Minibinder variants against a KSB1 nucleotidyltransferase domain protein

The target was a nucleotidyltransferase domain-containing protein from a candidate division KSB1 bacterium. The sequence used, possibly a single domain, was: MAALPNSVRAKVEELIRLLNTNDLKILQAYVFGSYAQGRQTEWSDIDLALVSDRFEGDFFNDRCKLSPFVIKIDTGIETHPFSPRDFTKDDPFVEEIIETGIRIV

The starting design was a 79-residue minibinder: MTDLEQFRKGRKLLKEQFEDEIEDYKENAKGDEEEFEKAKRFIEKEVERFRRELARAGLEEGVKEILRFGKEMLEKLAN

Predicted starting complex, target first:
């Protein structure tokens, strides 16, 4: 399992704290993609899966709830919101996140 | 609601968010090159993220819409 850079972990944790204090309680969070695999470059986005009861399962609307907070922390974080109902291994994308990602929450 | 309709609802919310950021820049940071670039990058990154998701979903009309929308917002920021 690749170690997440300390600065990246700190930014992700700060975003999650901000979301938690703004009525977007995060139940689970994973960093996945290039950062989870140690293949990131200097311009790679940080792929962050976020699970919350406040997400309706409409990717575009749920992402818009996150945008004001992402801009405050780091626009290099690419968020992937999920409702708890949609965050199951029945979805191959979710299975990959769970199996290869770095769990933060 | 269809995937395209869900996108259009989200884009309406995104428009409000971009316009708020543009107005904040113009009222509070106008002429600050660093703050201009931060706002520009925010718009460009969110537009590209929406474009990729729309493309993955096969929503070609949505792809055209988000790109046109992004251009409009960047023009508002610059003017």
């Amino acid at each position: 399992m690749a170690a997440l850079p300390n600065s990246v972990r700190a930014k992700v944790e700060e975003l999650i704290r901000l979301l938690n204090t703004n009525d977007l309680k995060i139940l689970q969070a994973y960093v996945f993609g290039s950062y989870a695999q140690g293949r990131q470059t200097e311009w790679s986005d940080i792929d962050l899966a976020l699970v919350s009861d406040r997400f309706e399962g409409d990717f575009f609307n749920d992402r818009c709830k996150l945008s004001p907070f992402v801009i405050k922390i780091d626009t290099g974080i690419e968020t992937h919101p999920f409702s708890p109902r949609d965050f199951t291994k029945d979805d191959p994308f979710v299975e990959e996140i769970i199996e290869t990602g770095i769990r933060i929450v | 609601m269809t995937d395209l309709e869900q996108f259009r609802k989200g884009r309406k919310l995104l428009k409000e968010q971009f316009e708020d950021e543009i107005e904040d820049y113009k009222e509070n940071a106008k002429g600050d090159e660093e703050e201009f670039e931060k706002a520009k990058r925010f718009i460009e990154k969110e537009v590209e993220r929406f474009r990729r998701e729309l493309a993955r979903a096969g929503l070609e009309e949505g792809v055209k819409e988000i790109l046109r929308f992004g251009k409009e917002m960047l023009e508002k920021l610059a003017n």

The site on the target comprised Phe59, Phe60, Asn61, Arg63, Cys64, Ser67, Pro68 and Ile71 in helices, Glu78 on a strand, and Asp45, Glu56, Asp58 and Thr75 in loops. However plausible, the structures and binding effects described here were computed, not measured. Each step mutated the working design, meaning the best binder so far, and was compared with it.

Step 1 changed phenylalanine 42 to isoleucine and phenylalanine 50 to methionine, and the predicted effect was neutral. Both mutations removed aromatic rings from the binder's second helix. Neither the start nor the variant could be placed reliably on the target.

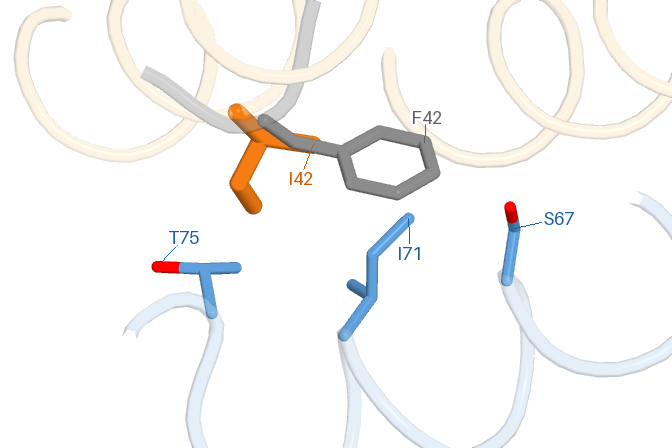
Phenylalanine 42 to isoleucine, with the old side chain gray, the new one orange, and target Ser67, Ile71 and Thr75 blue. These views use one predicted model apiece and draw its polar contacts as dashes; a bond that most other predictions lack is treated as absent in the text.

Step 2, leucine 14 to phenylalanine in the first helix, was predicted to impair binding. With the placement still uncertain, no contacts could explain why.

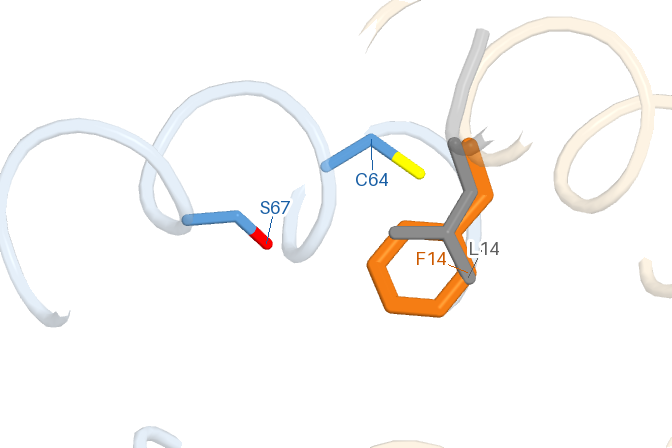
Leucine 14 to phenylalanine, near target Cys64 and Ser67.

Step 3 paired phenylalanine 42 to isoleucine with glutamate 53 to isoleucine, and the modelled interaction got weaker. These second-helix mutations again gave no dependable structure to interpret, so the start remained the working design.

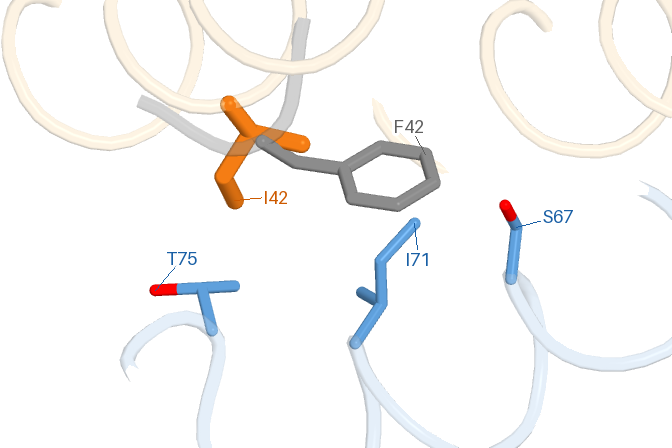
Phenylalanine 42 to isoleucine, beside target Ser67, Ile71 and Thr75.

In step 4, lysine 9 to arginine and alanine 57 to leucine were predicted to improve binding. The binder now took a defined position. Its Arg9, in the first helix, formed salt bridges with target Glu56 and Asp58 and lay against Asn61. Its Leu57, in the second, met target Phe60. Either charge pairing or burial of the ring could have helped, and both mutations were carried forward.

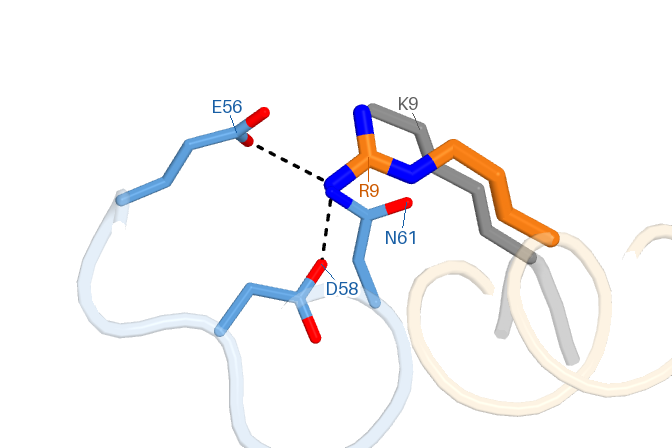
Lysine 9 to arginine, with target Glu56, Asp58 and Asn61.

Step 5 changed leucine 13 to histidine and phenylalanine 50 to valine, with a strongly negative predicted effect. Binder Leu13 and Phe50 had both covered target Cys64, the phenylalanine also reaching target Phe60. The variant had no reliable placement, perhaps because one more polar and one smaller side chain undermined this hydrophobic patch.

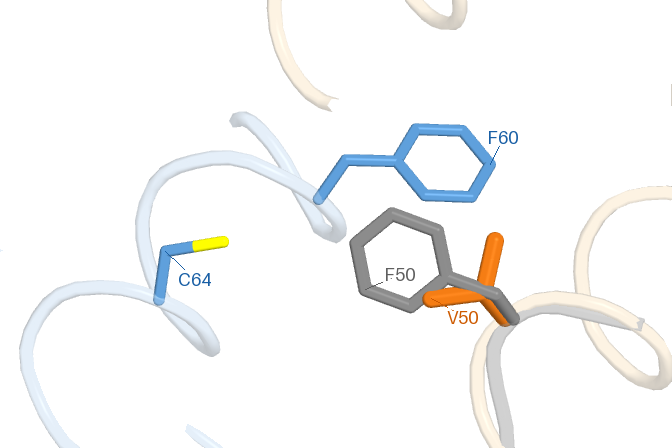
Phenylalanine 50 to valine, overlaid on the earlier design's pose, with target Phe60 and Cys64.

With arginine 49 to alanine in step 6, the modelled interaction got much stronger. This second-helix arginine had hydrogen-bonded to the backbone of target Thr75 and Ile77, but it also pressed a positive charge against target Arg63. Alanine only grazed target Phe59, Arg63 and Glu78. Meanwhile binder Arg41 gained a hydrogen bond to target Thr75, and binder Lys45 a salt bridge to target Glu78. Relief of repulsion and crowding probably outweighed the lost bonds. This became the working design.

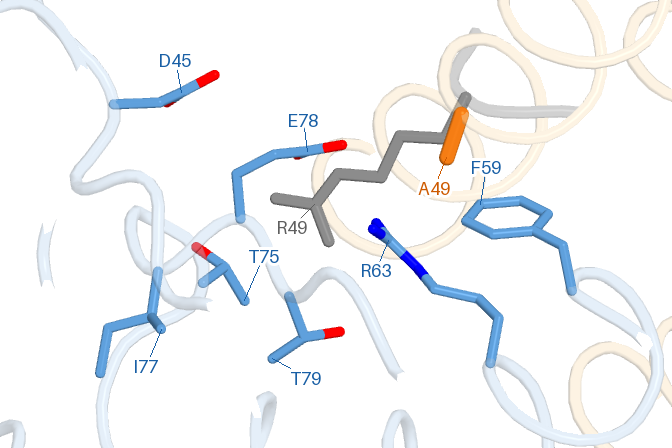
Arginine 49 to alanine, with target Phe59, Arg63, Thr75, Ile77 and Glu78.

Step 7, glutamine 6 to lysine with lysine 45 to arginine, left predicted binding about the same and was not kept. Binder position 6 still rested on target Asp58, and the arginine preserved the salt bridges to target Asp45 and Glu78, as its unchanged charge would suggest.

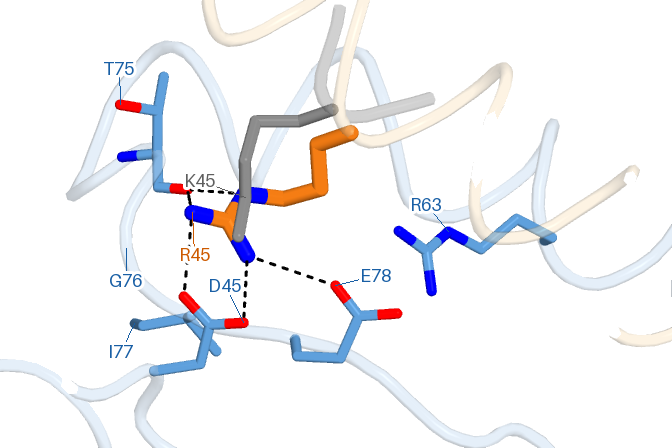
Lysine 45 to arginine, near target Asp45, Thr75, Gly76 and Glu78.

In step 8, phenylalanine 50 to glutamine was predicted to impair binding severely. Glutamine still reached target Phe60, but both it and binder Gln17 lacked packing against target Cys64. A polar amide was apparently a poor substitute for a ring spanning two nonpolar residues.

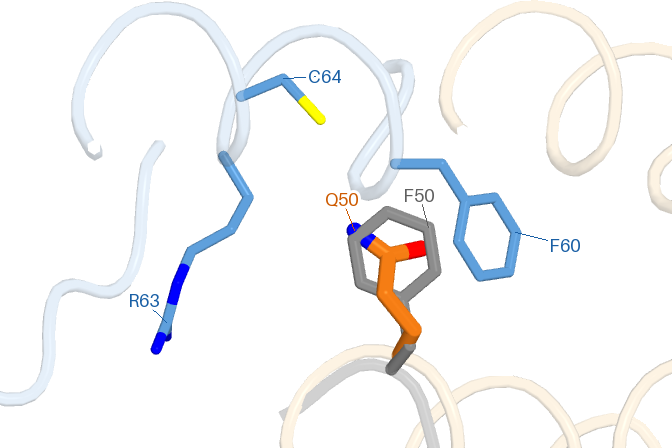
Phenylalanine 50 to glutamine, with target Phe60, Arg63 and Cys64.

Step 9 combined glutamate 46 to arginine with alanine 49 to tryptophan, and the modelled interaction got much weaker. Binder Glu46 had formed a salt bridge with target Arg63 and touched Ser67, whereas the variant could not be positioned with confidence. Charge reversal beside that arginine, added bulk at position 49, or both may have been responsible.

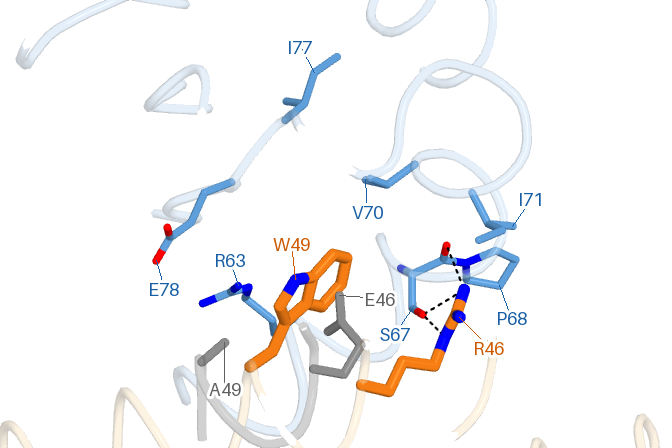
Glutamate 46 to arginine and alanine 49 to tryptophan, near target Arg63, Ser67 and Glu78.

The predicted effect of step 10, phenylalanine 50 to isoleucine, was strongly negative. Like glutamine, isoleucine retained target Phe60 but lost Cys64. Hydrophobicity alone therefore seemed insufficient without the ring's reach and flat shape.

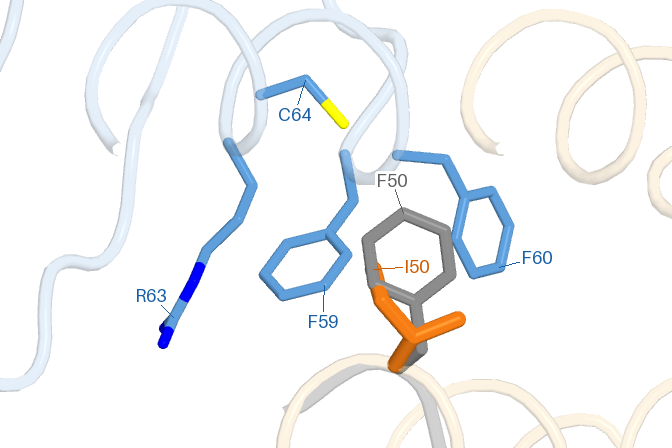
Phenylalanine 50 to isoleucine, among target Phe59, Phe60, Arg63 and Cys64.

Step 11 changed phenylalanine 7 to tryptophan and alanine 49 to leucine, which was predicted to impair binding greatly. Binder position 7 stayed against target Phe60. The leucine leaned on target Glu78, which lost its salt bridge to binder Lys45, while binder Phe50 came away from target Cys64. This suggested crowding at position 49, although the tryptophan could have contributed.

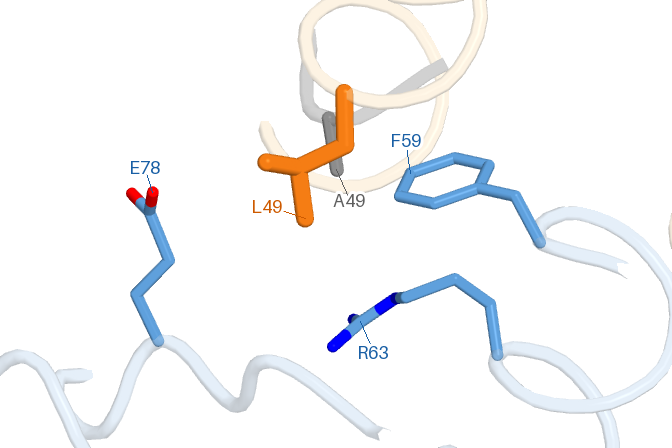
Alanine 49 to leucine, with target Phe59, Arg63 and Glu78.

In step 12, arginine 9 to lysine and lysine 45 to valine had a neutral predicted effect. Position 9 lost its salt bridges to target Glu56 and Asp58, and position 45 lost those to target Asp45 and Glu78. These charge pairs may have added little, as is common where water competes for them. The working design stayed as it was.

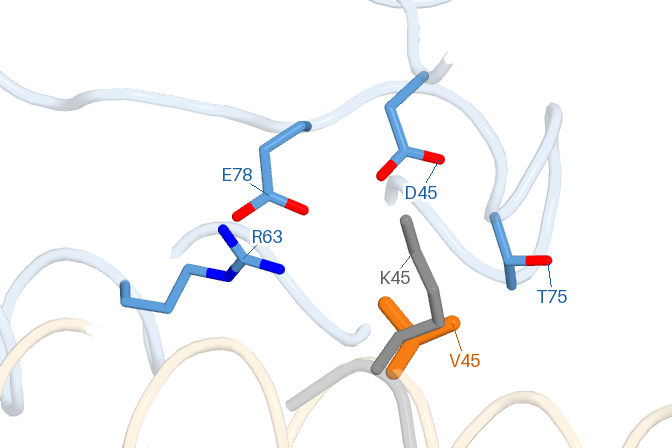
Lysine 45 to valine, near target Asp45, Arg63, Thr75 and Glu78.

The modelled interaction hardly changed in step 13, with arginine 9 to histidine and arginine 41 to lysine. Histidine traded the salt bridges for a hydrogen bond to target Asn61, while lysine touched target Thr75 without hydrogen-bonding to it. Both positions appeared tolerant, and neither mutation was kept.

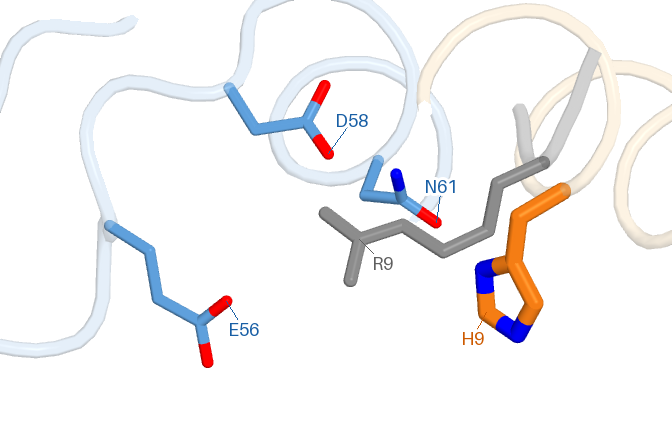
Arginine 9 to histidine, with target Glu56, Asp58 and Asn61.

Step 14, leucine 14 to valine with phenylalanine 42 to leucine, made the modelled interaction much weaker. Valine scarcely reached target Cys64, where the leucine had nestled, and binder position 42 kept target Ile71 but lost Ser67. Both side chains shrank, so looser packing was a likely cause, though their shares could not be separated.

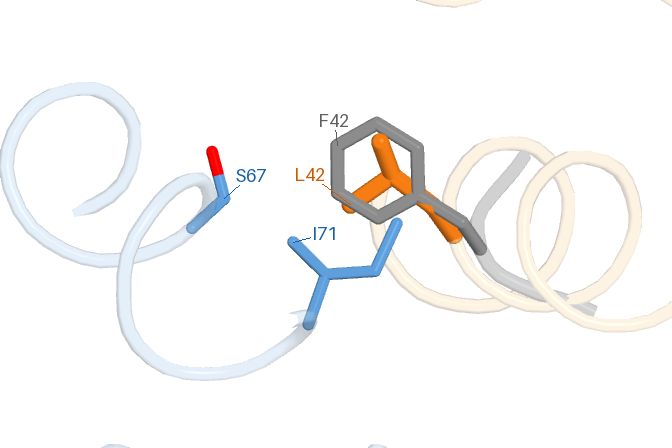
Phenylalanine 42 to leucine, beside target Ser67 and Ile71.

Step 15 changed arginine 9 to asparagine and arginine 41 to leucine, with no real change in predicted binding, and was set aside. Leucine still lay against target Thr75, but asparagine made no lasting target contact. That binder Arg9 seemed dispensable hinted that binder Leu57 had mattered more in step 4.

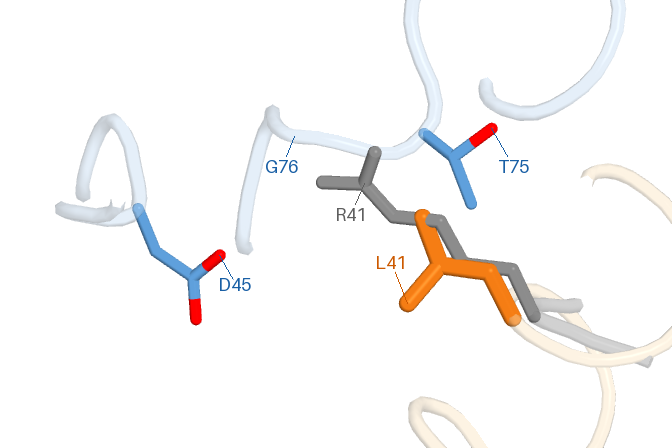
Arginine 41 to leucine, near target Asp45, Thr75 and Gly76.

In step 16, glutamate 53 to methionine and leucine 54 to proline had a large negative predicted effect. Both original residues had touched target Phe60, and the glutamate also Phe59. The variant lacked a dependable placement. Proline, which cannot donate a backbone hydrogen bond, plausibly disrupted the second helix, but it was not tested alone.

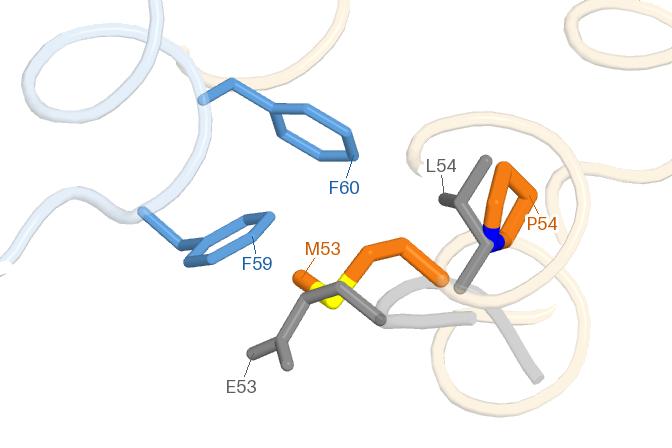
Glutamate 53 to methionine and leucine 54 to proline, with target Phe59 and Phe60.

Step 17, arginine 41 to valine with phenylalanine 50 to glutamine, was predicted to impair binding sharply. Valine only brushed target Thr75, binder Lys38 lost its packing against target Ile71, and glutamine again missed target Cys64. Given step 8, the glutamine alone could account for the result.

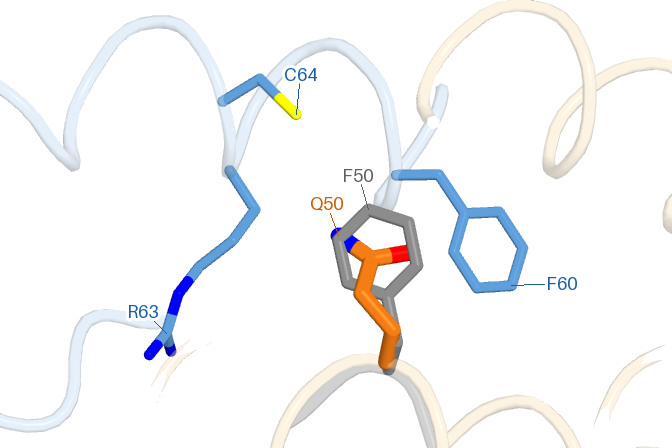
Phenylalanine 50 to glutamine, near target Phe60, Arg63 and Cys64.

Lysine 38 to tyrosine, in step 18, left the modelled interaction about as strong as before. The lysine had rested on target Ile71, and tyrosine covered both Ile71 and Thr75, hydrogen-bonding to their backbone. Losses elsewhere, including the hydrogen bond from binder Arg41 to target Thr75, may have offset this. The mutation was not kept.

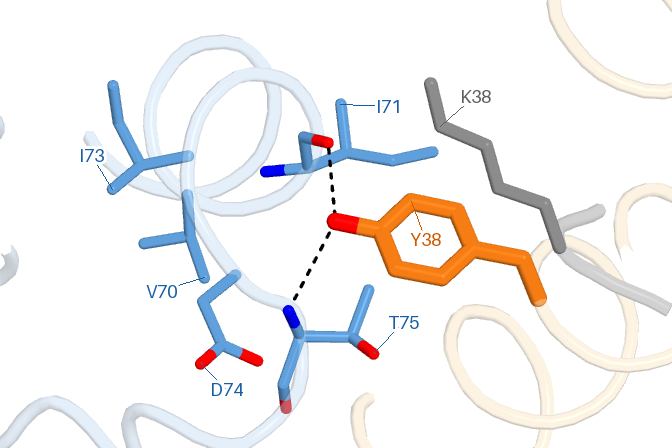
Lysine 38 to tyrosine, with target Ile71 and Thr75.

Step 19 changed glutamine 17 to isoleucine and glutamate 19 to aspartate, both in the first helix, and the predicted effect was positive. Isoleucine gave up hydrogen bonds to target Ser67 and the Cys64 backbone but stayed against target Cys64 and Pro68, a surface that may suit a nonpolar side chain better. Binder position 19 had no persistent target contact in either form, making isoleucine the likelier, though unproven, cause. Both mutations were kept.

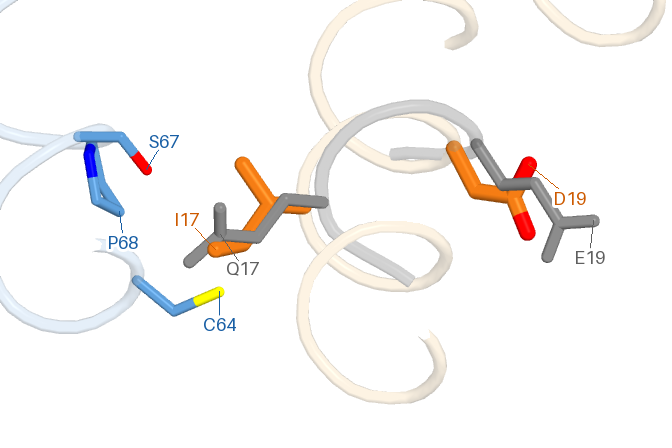
Glutamine 17 to isoleucine and glutamate 19 to aspartate, with target Cys64, Ser67 and Pro68.

The best design overall carried Arg9, Ile17, Asp19, Ala49 and Leu57 from steps 4, 6 and 19. It had a confidently modelled interface and was predicted to bind far better than the start. Its sequence was: MTDLEQFRRGRKLLKEIFDDEIEDYKENAKGDEEEFEKAKRFIEKEVEAFRRELARLGLEEGVKEILRFGKEMLEKLAN

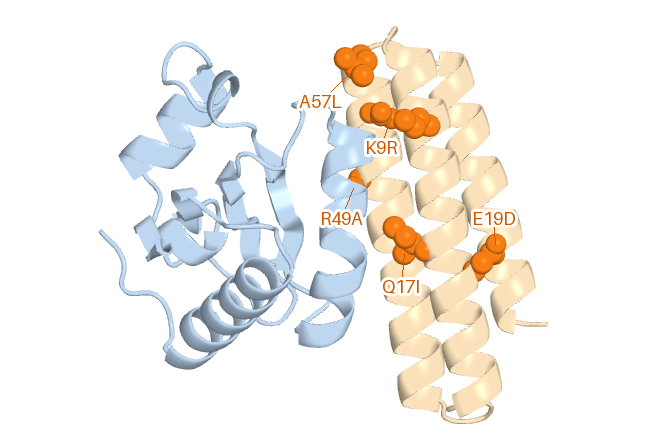
The whole final complex, with the target pale blue, the binder pale orange, and side chains that differ from the start as orange spheres.

The predictions favored a binder whose two helices covered the target's hydrophobic surface. Binder Phe7, Glu53, Leu54 and Leu57 surrounded target Phe60, while binder Leu13, Leu14 and Ile17 covered target Cys64. The clearest requirement was the ring of binder Phe50, which linked those two patches. The favored designs also kept binder Phe42 against target Ser67 and Ile71, and faced target Arg63 with an acidic residue at binder position 46 and a small one at 49. Binder positions 6, 9, 38, 41 and 45 tolerated the changes in the neutral steps, even where salt bridges were lost. The predictions argued against positive charge near target Arg63 and against smaller or polar replacements for binder Phe50. On the evidence of paired mutations, they also discouraged bulk at position 49, shorter side chains at 14 and 42, and proline within the second helix.